Minibinder design against the Galbibacter antitoxin Xre/MbcA/ParS toxin-binding domain-containing protein

Target sequence: MNKELKELYLYGYKVFGDKTKFHLWLESKSSDLNGQTPASFLIKPYGIAILIGVLKKKEKNNQDIF

Starting binder sequence: PSELVLESLKKLVELVRGLKGIVDEEVVEKVATRFEEAIRKYSGAEEILEALKKTIKEDALPVVEHRGFGDLLLAVVDYIEKIAEAEAS

Co-folded model of the target and the binder:
């Protein structure tokens, strides 16, 4: 849990560029999670790995400028 | 509390302790310890969850550099509360 959780936080801060935006994403319902909050996944089996995957998809979509 | 609710509460304590290095260790350990005390002290899910919310309001939310920490914990507690409510219906 601790290693994956640290990875999630480092990657989340990178993707959102702001601690407040990352935490707001964690507590907000997400269509990528069928209306569930990312926070609810933090205590589910494989939930942190799923969240890291969601963030990687978001980073890929944000890299379309060049 | 039910086995599922109790397991979820234990996972929440693991989550809090997993935030060492991201959140100050003294704050993390204080919150984790008070969560464990509440889980052991009360037999009902409602009483436990209310005590966890009180701990978050007292020890996590007032710390400016940790404001996201408190909001995150409230979101997880709300999820566990929904589990407990669903089992009671």
């Amino acid at each position: 849990m601790n290693k994956e959780l640290k990875e999630l936080y480092l990657y989340g801060y990178k993707v959102f560029g702001d601690k407040t935006k990352f935490h707001l994403w964690l507590e907000s319902k997400s269509s990528d999670l069928n209306g569930q909050t990312p926070a609810s996944f933090l205590i589910k089996p494989y939930g942190i790995a799923i969240l890291i995957g969601v963030l990687k998809k978001k980073e890929k979509n944000n890299q379309d400028i060049f | 509390p039910s086995e599922l609710v109790l397991e979820s509460l234990k996972k929440l304590v693991e989550l809090v302790r997993g935030l060492k290095g991201i959140v100050d260790e003294e704050v993390v350990e204080k919150v984790a310890t008070r969560f464990e005390e509440a889980i052991r002290k009360y037999s009902g899910a409602e009483e436990i969850l209310e005590a966890l919310k009180k701990t978050i309001k007292e020890d996590a939310l007032p710390v400016v550099e940790h404001r996201g920490f408190g909001d995150l914990l409230l979101a997880v507690v709300d999820y566990i509360e929904k589990i407990a409510e669903a089992e009671a219906s």

Every structure and effect described here is a prediction, and none has been measured.

L72Y is predicted to impair binding severely relative to the starting design, which remains the current lead. L72, on the binder's fourth helix, rests against target L26, A39 and L42, whereas the mutant cannot be placed reliably. Tyrosine is probably too bulky or polar for this greasy patch.

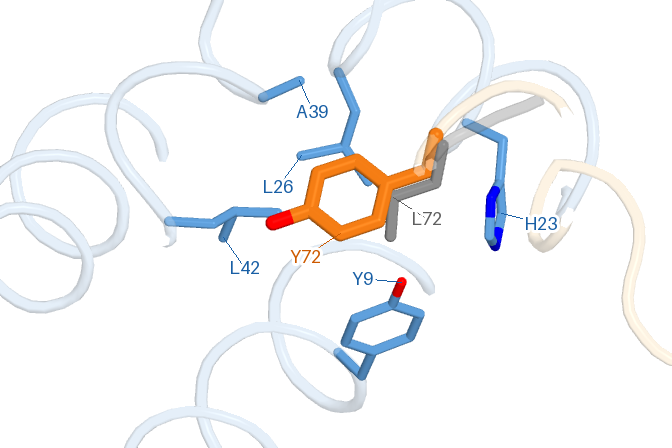
L72Y overlaid on the earlier pose near target L26, A39 and L42, with the old side chain gray, the new orange and the target blue. In every panel, a dashed line is a polar contact in that particular model; the discussion ignores those that don't recur across predictions.

G18A+G68E ranks far worse, leaving the binding mode uncertain. In the current lead, G18 on the first helix makes a backbone hydrogen bond to target N2, and G68 on the fourth grazes target H23. Either added side chain might crowd a close approach.

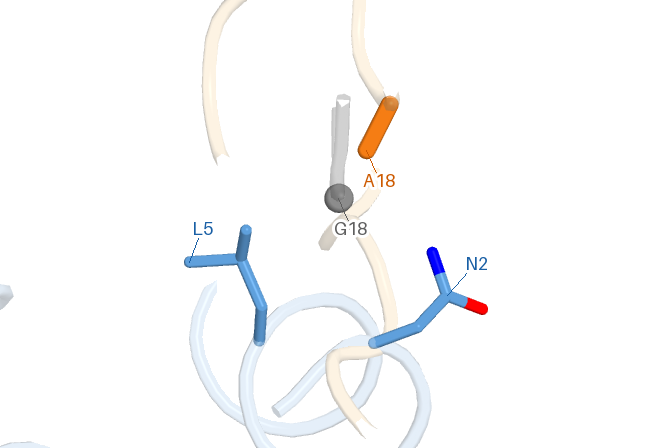
G18A overlaid on the earlier pose, with target N2 and L5.

L12R+L15A is strongly disfavored by the calculation and yields no dependable complex. Both sit on the first helix, where L12 only brushes target I43 but L15 nestles against target L5 and L42. Alanine may leave a hydrophobic gap, and arginine may suit the neighborhood poorly.

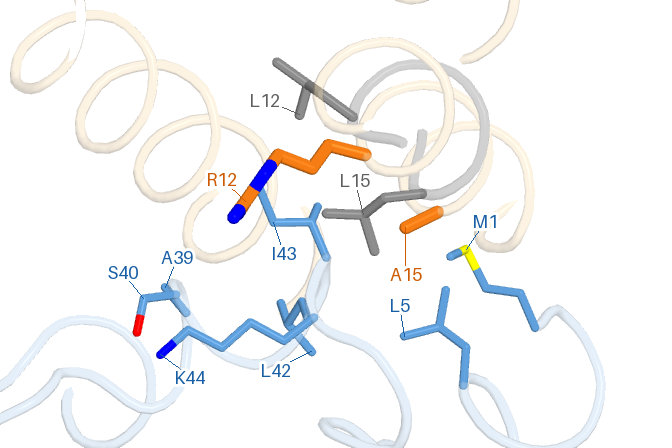
L12R+L15A overlaid on the earlier pose, with target L5, L42 and I43.

E14I+L72M is much less likely to bind, by the model. On the first helix, I14 loses the contact E14 has with target M1, while M72 keeps target L42 but lets go of L26 and A39. Flexible methionine may fill this patch less well than branched leucine.

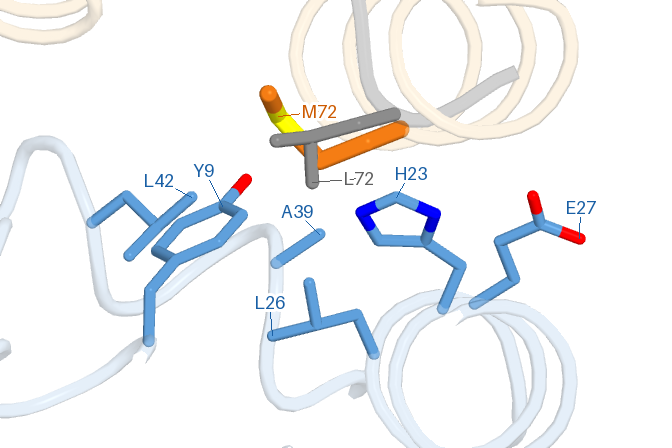
L72M with target L26, A39 and L42.

S8T+I22L ranks worse. T8, on the first helix, settles against target I43, which serine hardly reaches, and loop residue L22 retains isoleucine's contacts with target K6 and Y9. Binder D71 also gains contact with target E27. Bringing those acids together could be costly, but the contacts offer no clear explanation.

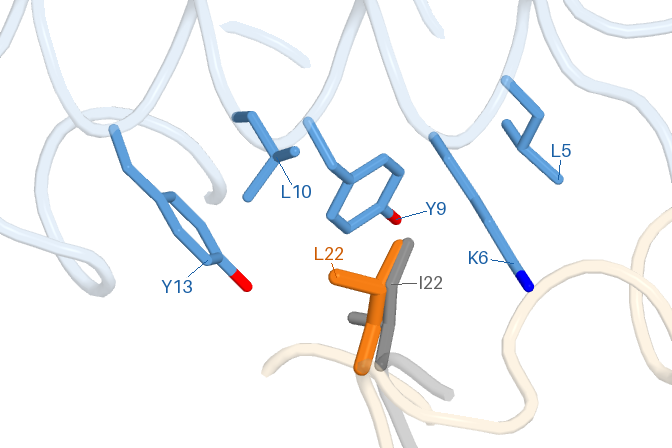
I22L with target K6 and Y9.

R67T+V76R is predicted to be very harmful, and no convincing complex forms. On the fourth helix, R67 just skims target T20, while V76 sits against target A39 and I43. A long, charged side chain on that nonpolar surface is the likelier culprit, though the mutations are not separated.

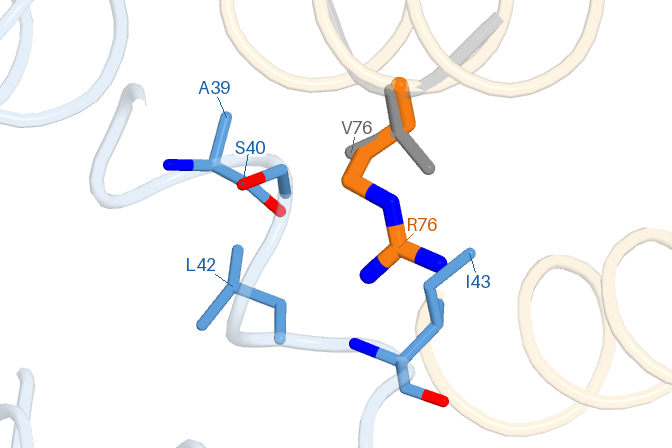
V76R overlaid on the earlier pose, with target A39 and I43.

G44S+F69W is predicted to improve binding and becomes the current lead. Binder loop position 44 has no persistent target contact before or after, and W69 on the fourth helix touches target H23 as lightly as phenylalanine does. These contacts do not account for the gain.

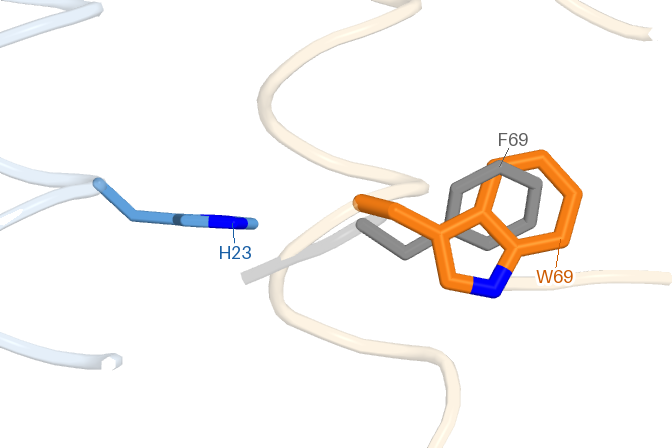
F69W with target H23.

K20E+Y79E ranks far below the current lead. Y79, on the fourth helix, lies across target S40, I43 and K44, but glutamate keeps only S40. The backbone hydrogen bonds from binder G18 and loop position 20 to target N2 disappear, as does binder I22's contact with target L5. Losing the broad aromatic ring plausibly contributes, although both ends of the interface suffer.

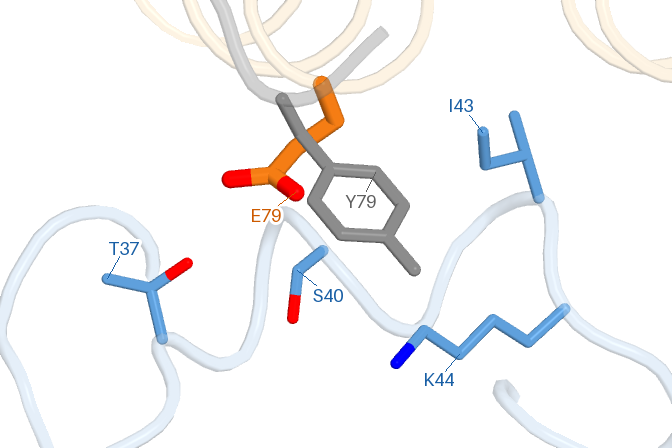
Y79E with target S40, I43 and K44.

E14D+L15F is predicted to impair binding greatly, with no trustworthy placement on the target. In the current lead, E14 touches target M1, and L15 fits among target M1, L5 and L42. Aspartate may be too short, or phenylalanine too large.

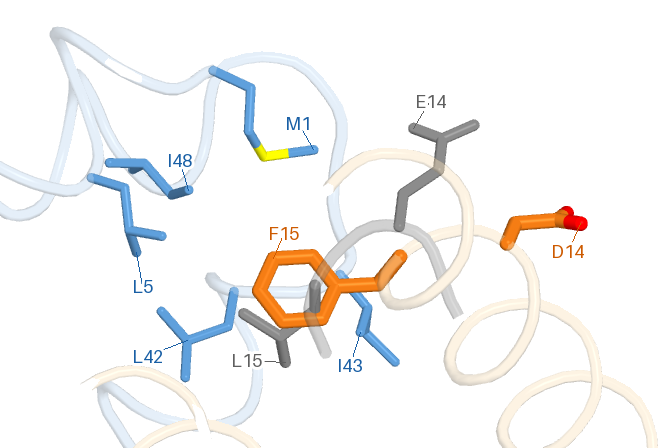
E14D+L15F with target M1, L5 and L42.

The calculation heavily disfavors K11M+G68Q, whose position on the target is unresolved. In the current lead, K11 on the first helix leans on target I43, and G68 forms a backbone hydrogen bond to target H23. Methionine could in principle replace lysine's hydrocarbon stem, so the cause is unclear.

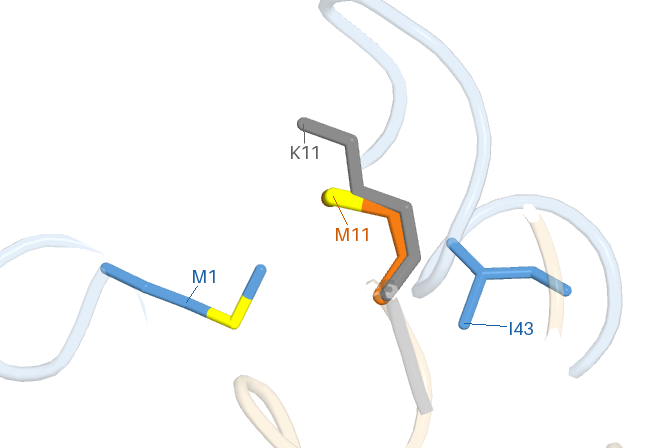
K11M overlaid on the earlier pose, with target M1 and I43.

V76T is predicted to be very harmful. Threonine keeps valine's contact with target I43 but loses A39. Because the two side chains are similar in shape, this single mutation suggests that the site needs a fully nonpolar group.

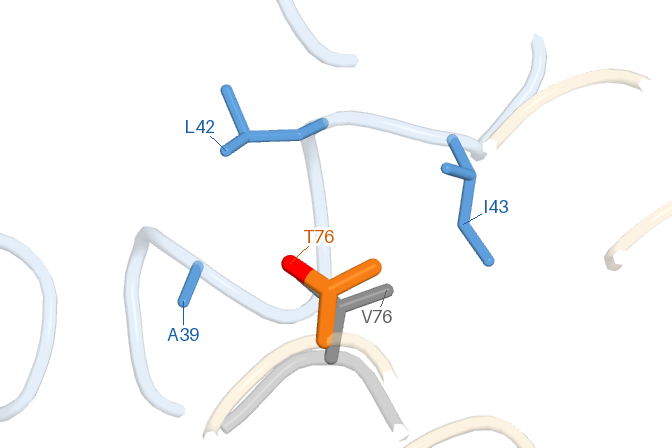
V76T with target A39, L42 and I43.

L72M+I80Y ranks much worse and gives no reliable complex. In the current lead, L72 covers target L26, A39 and L42 and makes a backbone hydrogen bond to target E27, while I80, further along the helix, meets target I43. Methionine is again suspect, but tyrosine's bulk could also be responsible.

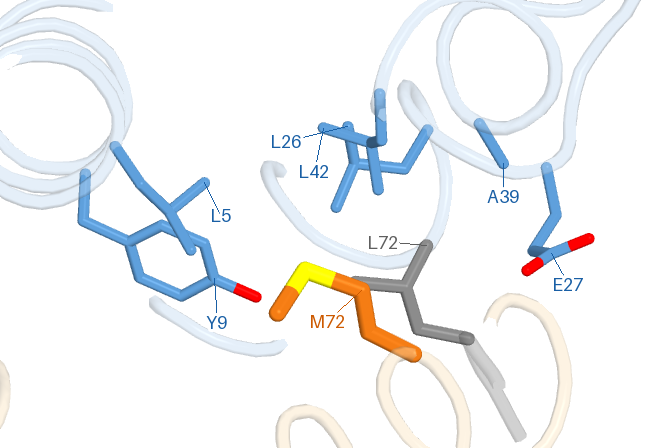
L72M with target L26, E27, A39 and L42.

G68E+D71N is favored by the calculation and becomes the current lead. E68 keeps the backbone hydrogen bond to target H23, lies against target T20 and H23, and adds a hydrogen bond to T20. Nearby, N71 only brushes target E27, removing the like-charge pairing of D71. Either change could supply the gain. With G68E accepted here, G18A looks the likelier problem in their earlier pairing.

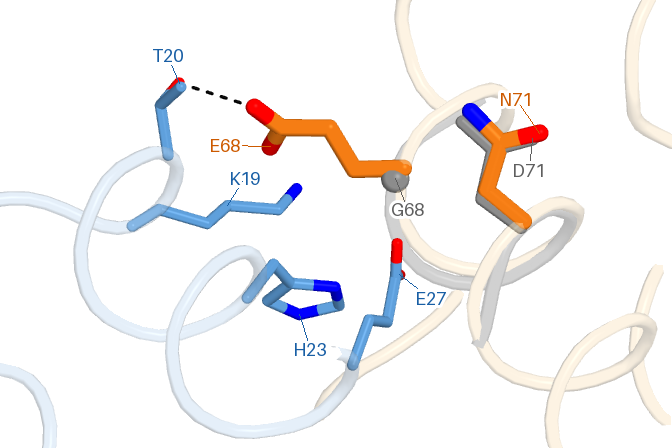
G68E+D71N with target K19, T20, H23 and E27.

L19F is predicted to be helpful and is carried into the current lead. At the end of the first helix, phenylalanine keeps leucine's contacts with target L5 and Y9, and binder L15 now reaches target I43. The larger ring probably fills this hydrophobic surface more completely.

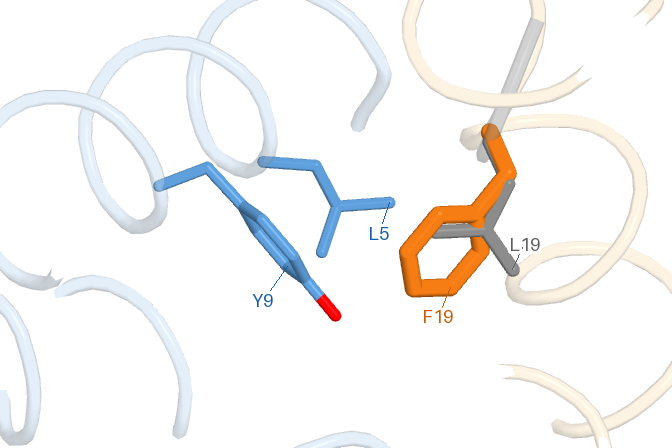
L19F with target L5 and Y9.

F19L+Y79H is far less likely to bind, by the model. The restored leucine only skims target N2, L5 and Y9, and H79 holds target S40 but loses I43 and K44. Binder L15 also leaves I43, and a new salt bridge from binder E68 to target K19 does not compensate. The reversion undoes a gain, and histidine, like glutamate, seems to cover too little surface.

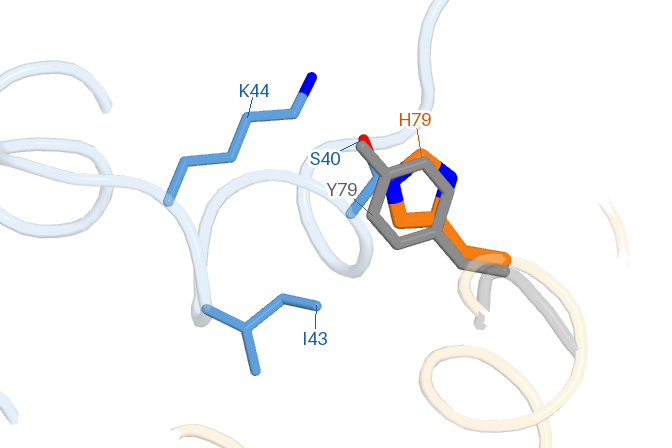
Y79H with target S40, I43 and K44.

E68Y is predicted to be harmless but no better, so the current lead keeps glutamate. Tyrosine preserves the contacts with target K19, T20 and H23 and the hydrogen bond to T20. The backbone hydrogen bond to H23 goes, as does binder L72's contact with H23. A negative charge appears unnecessary here.

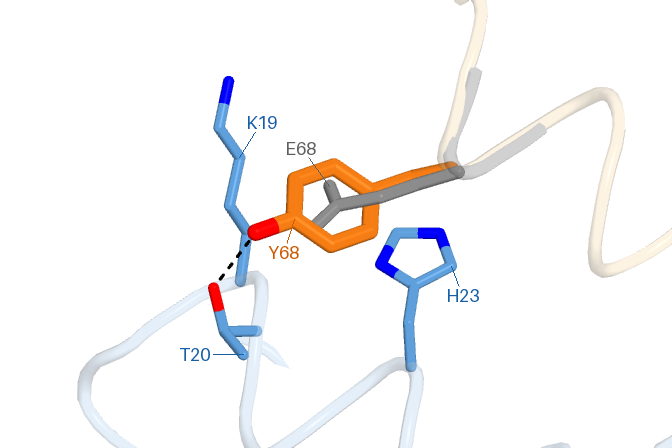
E68Y with target K19, T20 and H23.

E68D+L72I ranks worse. The shorter D68 touches and hydrogen-bonds to target H23 but loses K19 and T20. I72 retains target H23 and L26 while giving up A39, L42 and the backbone hydrogen bond to E27. Both side chains seem to lack the necessary reach, and their effects cannot be separated.

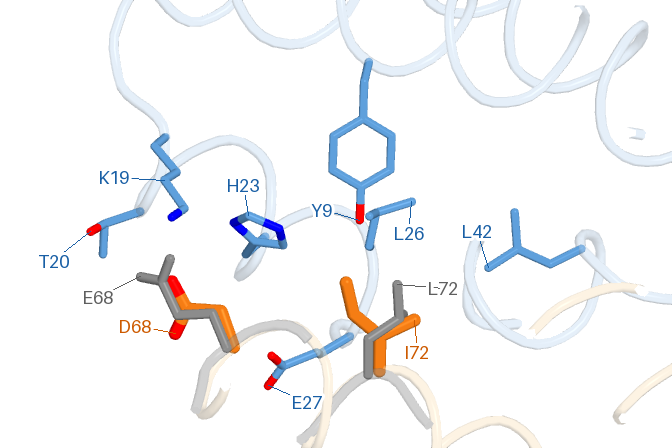
E68D+L72I with target T20, H23, L26 and L42.

The best design overall carries L19F+G44S+G68E+F69W+D71N. It ranks far better than the starting design, and its interface is predicted with confidence.

Final binder sequence: PSELVLESLKKLVELVRGFKGIVDEEVVEKVATRFEEAIRKYSSAEEILEALKKTIKEDALPVVEHREWGNLLLAVVDYIEKIAEAEAS

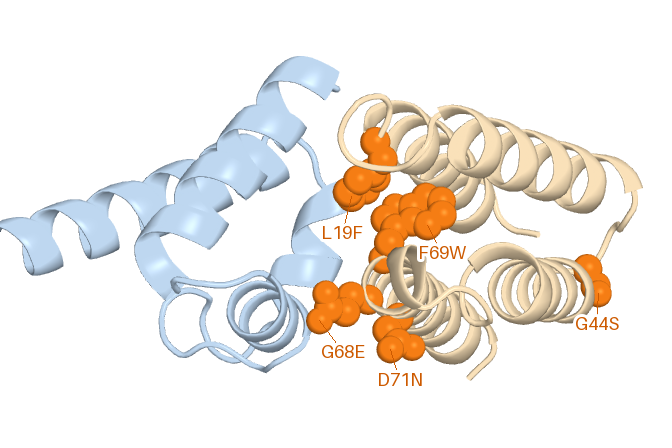
The final complex, with the target pale blue, the binder pale orange and side chains differing from the start as orange spheres.

The predictions favor a closely fitted hydrophobic surface built from the binder's first and fourth helices. L72 spans target L26, A39 and L42, V76 covers target A39 and I43, and L15 fits among target M1, L5, L42 and I43. Position 19 does better with phenylalanine than leucine against target L5 and Y9, and position 79 appears to need a broad ring such as tyrosine across target S40, I43 and K44. Binder K11, E14, I22 and I80 complete the packing.

At the edges, the calculation favors designs that keep the backbone hydrogen bonds from binder G18 and K20 to target N2. Glutamate or tyrosine at binder position 68 can reach and hydrogen-bond to target T20, and a neutral residue at 71 avoids facing target E27 with another acid.

The clearest predicted liabilities, each seen in a single mutation, are tyrosine at binder position 72 and polar threonine at 76. Other replacements at 72, resizing L15, adding a side chain at 18 and shrinking Y79 also look best avoided, though that evidence comes only from paired mutations.